# Reshaping a minibinder's interface with a bacterial lipoprotein

The starting design was a 63-residue minibinder that laid two helices against its target, an ABC-type transport auxiliary lipoprotein component domain-containing protein from Pseudomonadota. All structures and effects on binding were computed, and none was tested experimentally.

Target sequence: MVRSSHIAAAALLAAFLGGCGGAAPLTFDLAALPAAGRPIAAGRSIVVSEPVSIQPFEADRIIVRENGGALSFLGGGQWADRLPRLIQTRLIQSLENSGRLRSVSRPGDKVVADYQLISEIRAFDVQSGTGEAVVDLSLKLVADGTGKVAAARIFTARVPVSKIDAGSGARALDQALTVVLADVVRWVNSGR

Starting binder: MDEKMYKKYRNAYEMFESLKEQFEEDLKEGLVSEASLQQAKEYVEYYKKEYQRYERKIEEEQQ

Computed backbone of the complex, before any changes:
Amino acid sequence: MVRSSHIAAAALLAAFLGGCGGAAPLTFDLAALPAAGRPIAAGRSIVVSEPVSIQPFEADRIIVRENGGALSFLGGGQWADRLPRLIQTRLIQSLENSGRLRSVSRPGDKVVADYQLISEIRAFDVQSGTGEAVVDLSLKLVADGTGKVAAARIFTARVPVSKIDAGSGARALDQALTVVLADVVRWVNSGR
Amino acid sequence: MDEKMYKKYRNAYEMFESLKEQFEEDLKEGLVSEASLQQAKEYVEYYKKEYQRYERKIEEEQQ
Repeated sequence: MVRSSHIAAAALLAAFLGGCGGAAPLTFDLAALPAAGRPIAAGRSIVVSEPVSIQPFEADRIIVRENGGALSFLGGGQWADRLPRLIQTRLIQSLENSGRLRSVSRPGDKVVADYQLISEIRAFDVQSGTGEAVVDLSLKLVADGTGKVAAARIFTARVPVSKIDAGSGARALDQALTVVLADVVRWVNSGR
Repeated sequence: MDEKMYKKYRNAYEMFESLKEQFEEDLKEGLVSEASLQQAKEYVEYYKKEYQRYERKIEEEQQ
């Protein structure tokens, strides 16, 4: 009787240990610019489309560009959402937080806007060869009524990475994105 | 090499110093928050310490 209990307890303990398979990946956010204290109710209305990109940047993985150009990912970490949606959300929030626009919305919100902001993720990766995080976004403001490109600009920032791992990479990419977001907000608000 | 790392950290320092200077002006106009400026100041301080660390290493290697 008691011996049978020890055998059963050992089997249950082994089952519990088997349930402790590898650690879940850490989830990393990307920050928007904080809100200014003085919103202005006037200004343009802008619709922000989800950025387009090649497939490696379409997922929630933190991308490494290896020597020779191969793309891989940093293990143990992921973004809080699909990268294009996360960047779209932080663009919208940063533009809203500037307080200089009448409205900032998504496609399908049935909001008539003055401009559509379209973008491409050209790079959002850690370059293992240089030890730098690179954010490179191409943005266009397209007049909604005519479809004419009113302004277009490429925004780039590079931040050194202390280690090629998910935490250091995510931190450096977030810092590079902060610079890019600041430049984008300034560019949009300049009326260009 | 330490020279390559120095240049990268120096460039990042300059980028965040420029961001900080822009935010100082924008704060006067109410276009950014004090939180934004404080964040830029923290990045400036971090990258300043890092490029100065490599600067000292390079000086020591030349002796």

Along the binder's first helix, K8, Y9 and A12 gathered around target P160, while M15 and F16 met target V179. Farther on, F23 rested on target A182, and Q22 and D26 reached target R186. L31, in the connecting loop, lay against target R100, and the second helix brought Y43 and Y47 to target Q175.

Each candidate carried two replacements and was compared with the parent, the best design up to that point.

## The connecting loop and its flanking helices

The first candidate was S33R+Y43F. S33 had grazed target P34, A35 and A36, while Y43 had rested on target Q175 and T178. With these replacements installed, the design was predicted to be a far inferior binder, and the parent stayed. No reliable pose emerged to explain why. Arginine may have crowded the target loop, although the loss of the tyrosine hydroxyl could not be judged separately.

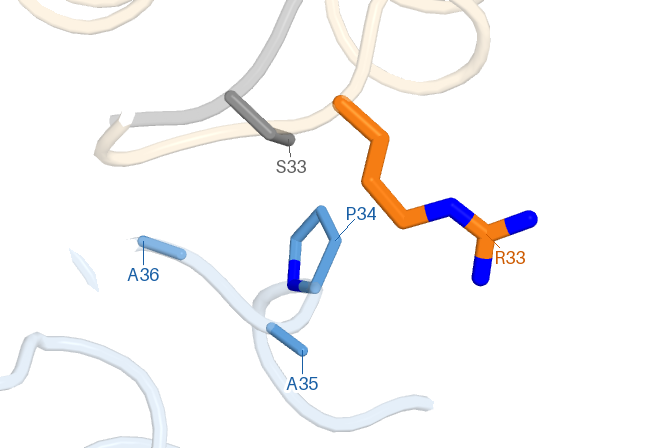
S33R beside target P34, A35 and A36, with the old side chain gray, the new one orange and target residues blue. In every panel, a dashed line is a polar contact in that particular model; only those that persist from model to model count as bonds in the text.

Next came K8R+L31A. K8 had hydrogen-bonded to the backbone of target T130 and touched target E132 and P160, and L31 had leaned on target R100. Bearing this pair, the binder was predicted to bind more strongly, and it became the parent. R8 kept the hydrogen bond and the contact with target E132 but left P160, while A31 only brushed target A36, S98 and R100. Arginine's broad charged group may have suited the acidic neighborhood, or alanine may have let the loop settle.

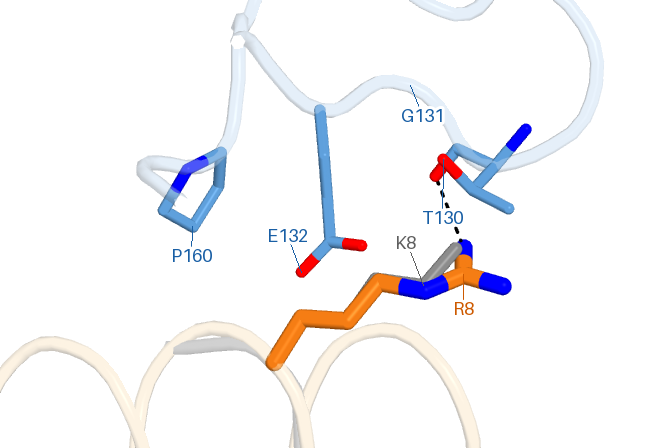
K8R with target T130, G131, E132 and P160.

## The first helix along target P160, V179 and A182

R8H+F16I changed the arginine bonded to target T130 and the ring lying across target V159, Q175 and V179. In the model, this rendered the binder far less sticky, and the pair was dropped. The complex could not be placed with confidence. Histidine may have fallen short of the target backbone, and branched isoleucine may have covered the valines less well than a flat ring.

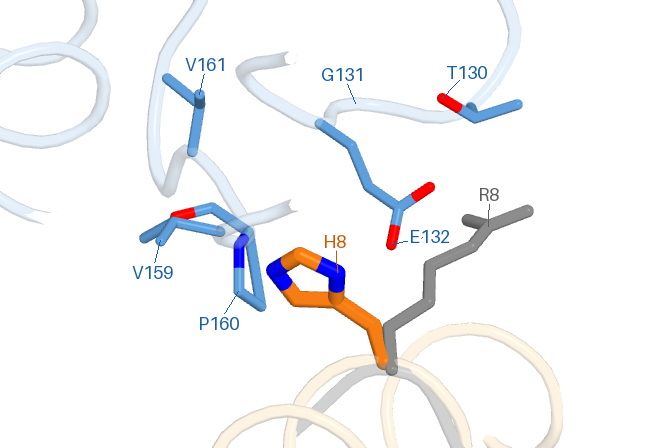
R8H laid onto the parent's pose, near target T130, E132 and P160.

In Y9A+M15G, the outgoing tyrosine had touched target P160, and the methionine had spanned target A157 and V179. With both installed, the candidate was expected to be a much poorer binder and was set aside. Its pose was uncertain, but both replacements removed nonpolar surface, and flexible glycine could also have loosened the helix.

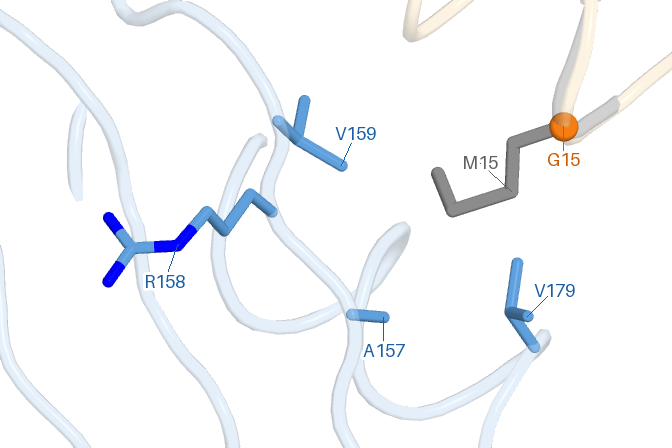
M15G overlaid on the parent's pose, with target A157, R158, V159 and V179.

L19V+F23Y moved farther along the helix, where L19 had skimmed target V179 and A182, and F23 had sat against target A182. Carrying these replacements, the binder was computed to bind far less strongly, so the parent stood. No dependable arrangement was found. Valine favors helices less than leucine does, and tyrosine's hydroxyl may have lacked a partner in a nonpolar spot.

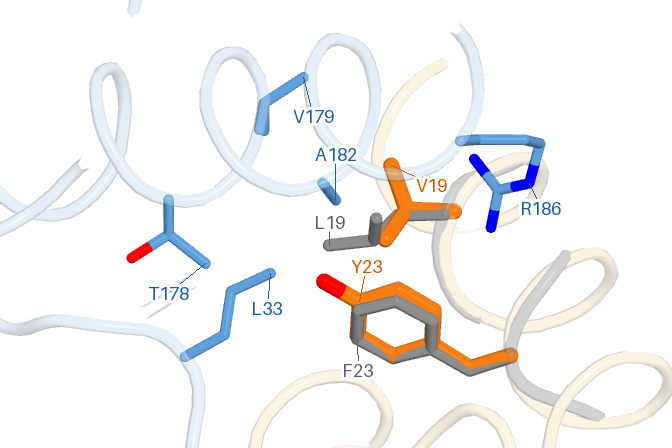
F23Y and L19V on the parent's pose, near target L33, V179, A182 and R186.

R8T+M15Y replaced the arginine beside target T130 and E132 and the methionine over target A157 and V179. The pair left the binder much less sticky in the prediction and was discarded. Without a trustworthy pose, the cause remained an inference: threonine lacked arginine's reach, and a rigid tyrosine might not have fitted where methionine could bend.

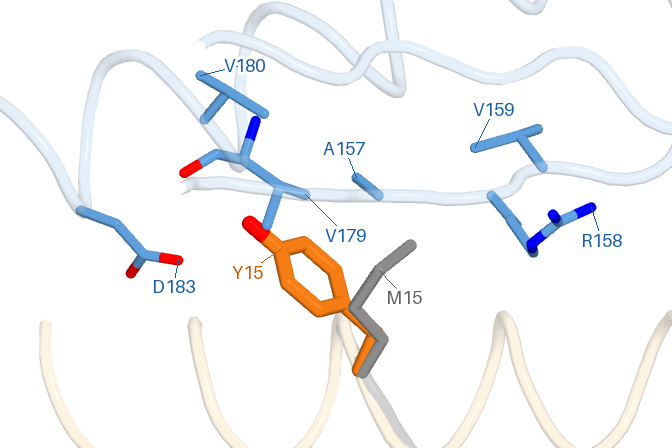
M15Y superimposed on the parent's pose, with target A157, V159, V179 and D183.

## Around the target's arginines and T130

In the parent of Q22W+G30Q, Q22 had touched and hydrogen-bonded to target R186, and G30 had shared a backbone-to-backbone hydrogen bond with target R38. With the replacements in place, the design was predicted to be an inferior binder and was not kept. W22 spread over target A182, D183 and R186, while Q30 merely grazed target A36 and R100. Both hydrogen bonds were gone, and the broader packing apparently failed to repay their loss.

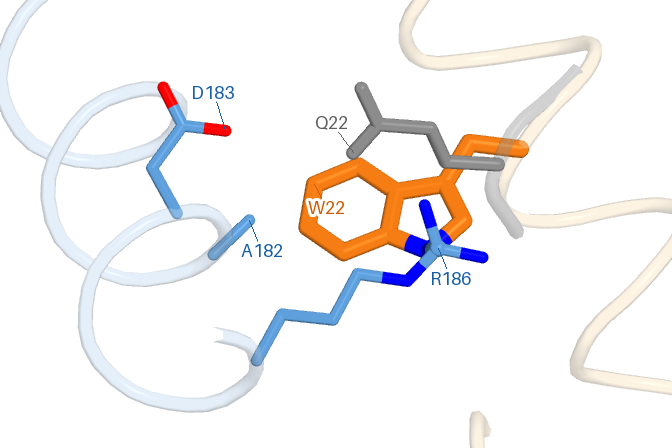
Q22W with target A182, D183 and R186.

D26Y+G30W altered the aspartate that had formed a salt bridge with target R186, along with the glycine bonded to target R38. Bearing these two rings, the binder was expected to bind far more weakly, and the parent remained. Modeling gave no convincing complex. Tyrosine could not supply the negative charge, and tryptophan may have resisted a loop shape that glycine adopted easily.

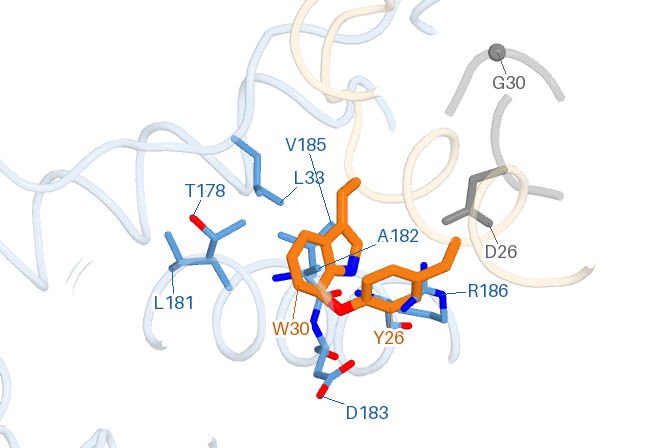
G30W and D26Y laid onto the parent's pose, near target L33, A182, V185 and R186.

R8H+F16W revisited the arginine at target T130 and the phenylalanine on target V159, Q175 and V179. These replacements made the modeled binder far less sticky and were rejected. No secure pose resulted. Both a smaller and a larger residue at binder position 16 had now fared badly, which might suggest a snug site. Each had come with R8H, however, so histidine alone could have caused both losses.

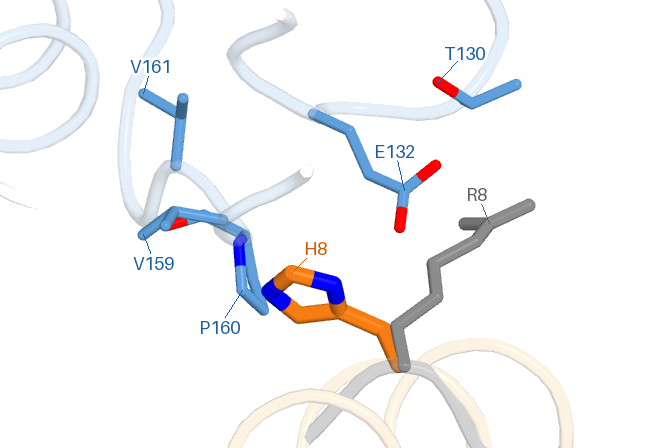
R8H on the parent's pose, beside target T130, E132, V159, P160 and V161.

Q22D+Y46E introduced two acids. Q22 had hydrogen-bonded to target R186, whereas Y46, on the second helix, had made no lasting contact. With this pair installed, the design was predicted to be a far superior binder and became the parent, retaining R8 and A31.

D22 formed a salt bridge and a backbone hydrogen bond with target R186, and E46 formed a salt bridge with target R171. Elsewhere, binder K28 gained a backbone hydrogen bond to target R38. Pairing acids with two separate arginines probably outweighed any repulsion between D22 and nearby target D183, though neither replacement could be credited alone.

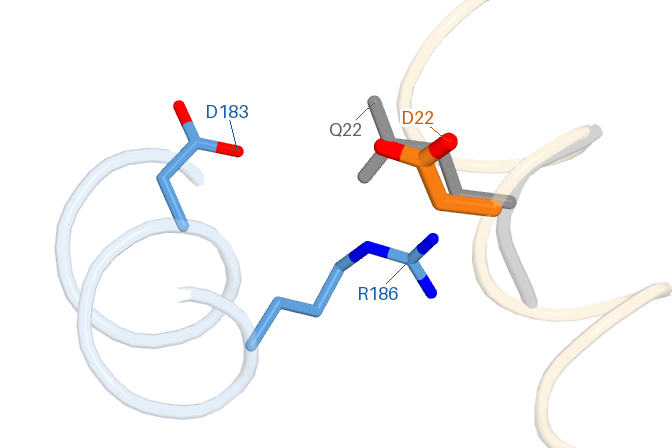
Q22D with target D183 and R186.

## Near target R38 and R100

Y6F+E29D paired two conservative replacements. Y6 had no regular partner on the target, and E29 had made a backbone hydrogen bond with target R100. Bearing both, the binder was predicted to bind with about the same strength, and the parent was retained. F6 remained out of steady contact and D29 kept the bond, as might be expected for so similar a residue. The link from binder K28 to target R38 disappeared at no evident cost.

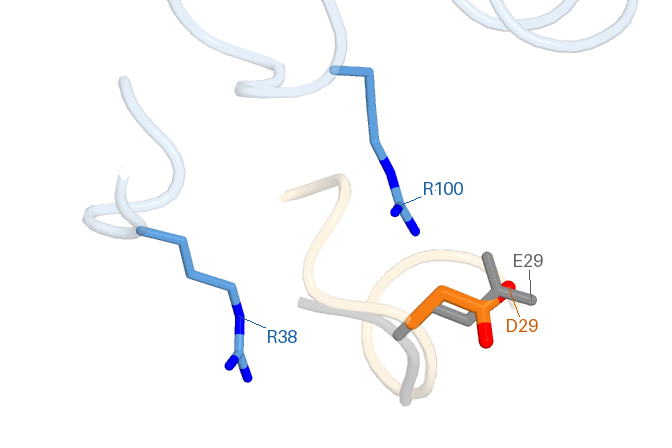
E29D with target R38 and R100.

A31L+S33I restored the original leucine and enlarged a nearby serine. A31 had lightly touched target A36, S98 and R100, and S33 had skimmed target P34, A35 and A36. The pair rendered the binder far less sticky by prediction and was not carried forward.

L31 pressed on target R100 and I33 on target P34, A35 and A36. Yet binder D22 lost its salt bridge to target R186, and binder K28 and E29 lost their backbone bonds to target R38 and R100. Extra bulk in the loop may have shifted the binder, gaining local contact at the expense of polar interactions elsewhere.

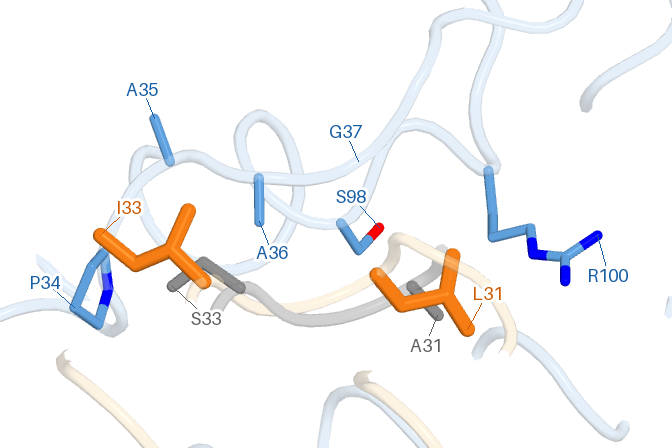
S33I and A31L with target P34, A35, A36, S98 and R100.

## The second helix

In Y47H+K49A, Y47 had lain against target V159 and Q175 and hydrogen-bonded to the latter, while K49 had no persistent contact. With these installed, the candidate was computed to be a much inferior binder, leaving the parent in place. Its position on the target was unresolved. The shorter, more polar histidine seemed the likelier cause, although an effect of K49A on the helix could not be excluded.

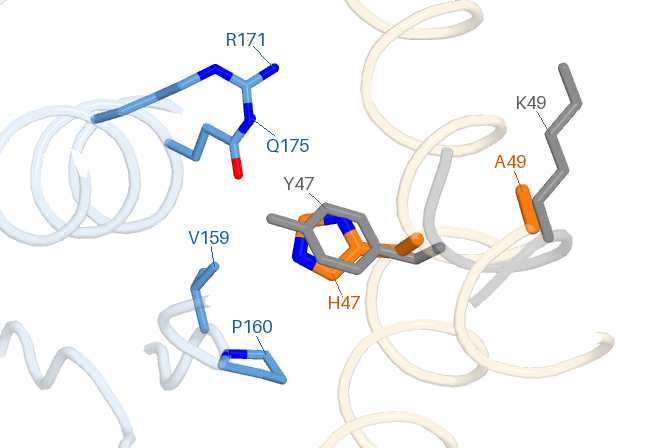
Y47H and K49A overlaid on the parent's pose, with target V159, P160, R171 and Q175.

K7R+A35Q changed one residue on each helix, neither of which had steadily touched the target in the parent. Carrying this pair, the binder had essentially unchanged predicted strength, and the parent stayed. R7 found no stable partner, while Q35 reached target P34. Binder D22 and K28 lost their backbone bonds to target R186 and R38, so the gain and losses may have canceled, or simply mattered little.

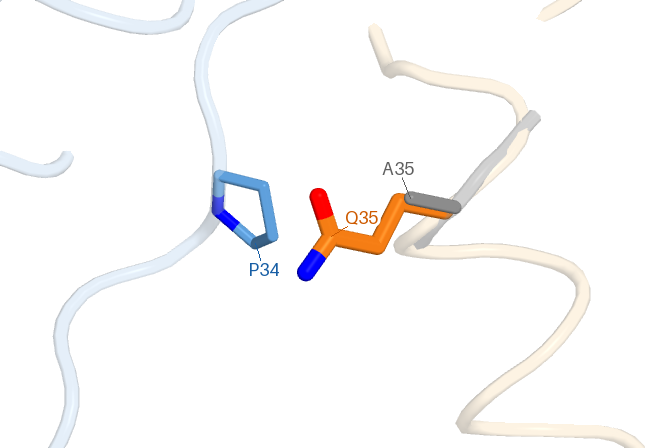
A35Q beside target P34.

V32A+Y43L trimmed a loop valine that had grazed target A36 and a tyrosine that had rested on target Q175. The replacements made the modeled binder scarcely more or less sticky and were not adopted. Both new residues kept those contacts. Binder L19 and D26 settled against target V179 and R186, respectively, while binder F16 left target Q175, and binder D22 and K28 lost their backbone bonds to the target. Position 43 apparently needed neither ring nor hydroxyl here, which cast suspicion on S33R in the first candidate.

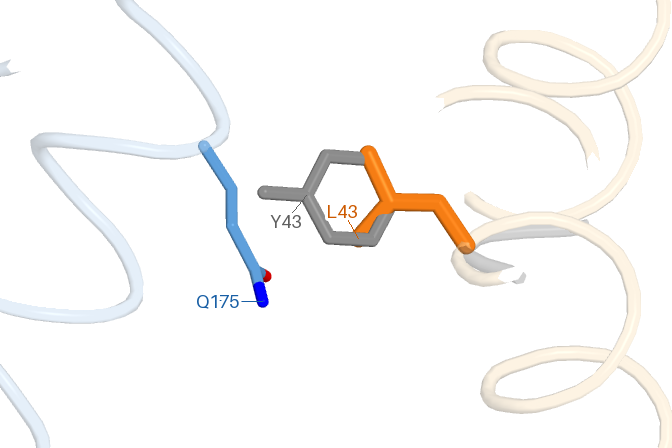
Y43L beside target Q175.

## The first helix at target R186

D22W+E25Y exchanged two acids for aromatic residues. D22 had held target R186 through a salt bridge and a backbone hydrogen bond, and E25 had just brushed the same arginine. With the pair installed, the design was predicted to be a poorer binder and was set aside. W22 lay against target R186 without either bond, Y25 made no consistent contact, and binder K28 lost its bond to target R38. As with Q22W, a large ring seemed a poor substitute for a polar partner, even though it removed the like charge beside target D183.

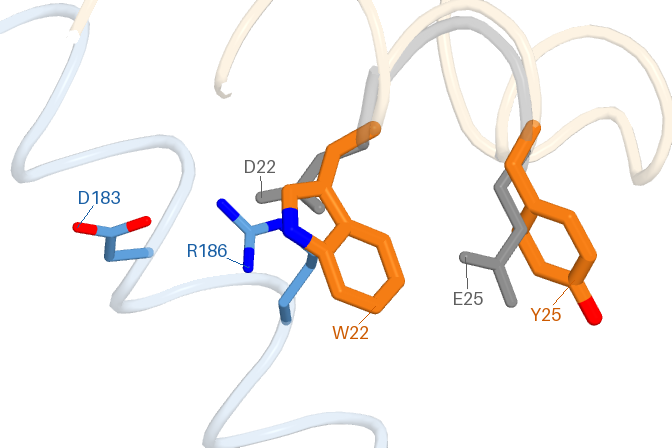
D22W and E25Y with target D183 and R186.

## The whole interface

The best design carried K8R+Q22D+L31A+Y46E. It was predicted to bind far better than the starting design, with a confidently modeled interface.

Final binder: MDEKMYKRYRNAYEMFESLKEDFEEDLKEGAVSEASLQQAKEYVEEYKKEYQRYERKIEEEQQ

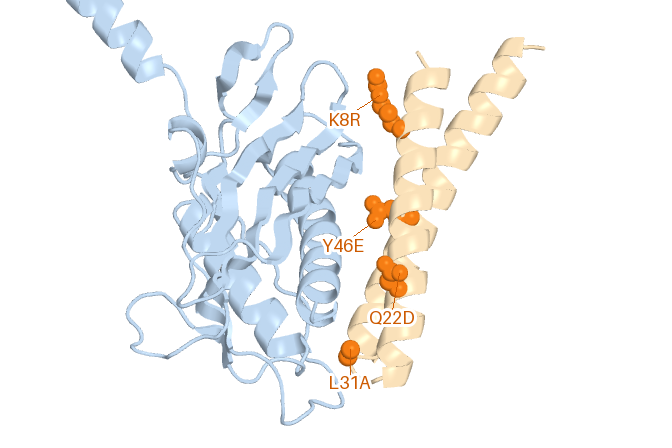
The final complex, with the target pale blue, the binder pale orange and side chains that differ from the start as orange spheres.

The predictions favored a nonpolar center: binder Y9 and A12 on target P160, M15 and F16 around target V179, F23 on target A182, and Y47 against target V159 while hydrogen-bonding to target Q175. Binder position 43 accepted tyrosine or leucine.

Around that center, they favored acids at binder positions 22 and 26 for target R186 and at 46 for target R171, plus a long hydrogen-bond donor at 8 for target T130. Small loop residues, G30, A31 and S33, appeared to suit the approach to target R38 and R100.

Because replacements came in pairs, these individual preferences remained inferences. Overall, the predictions favored keeping the central side chains at their original shapes and avoiding glycine within the first helix, bulk at loop positions 30, 31 and 33, and aromatic rings in place of the acids facing target R186.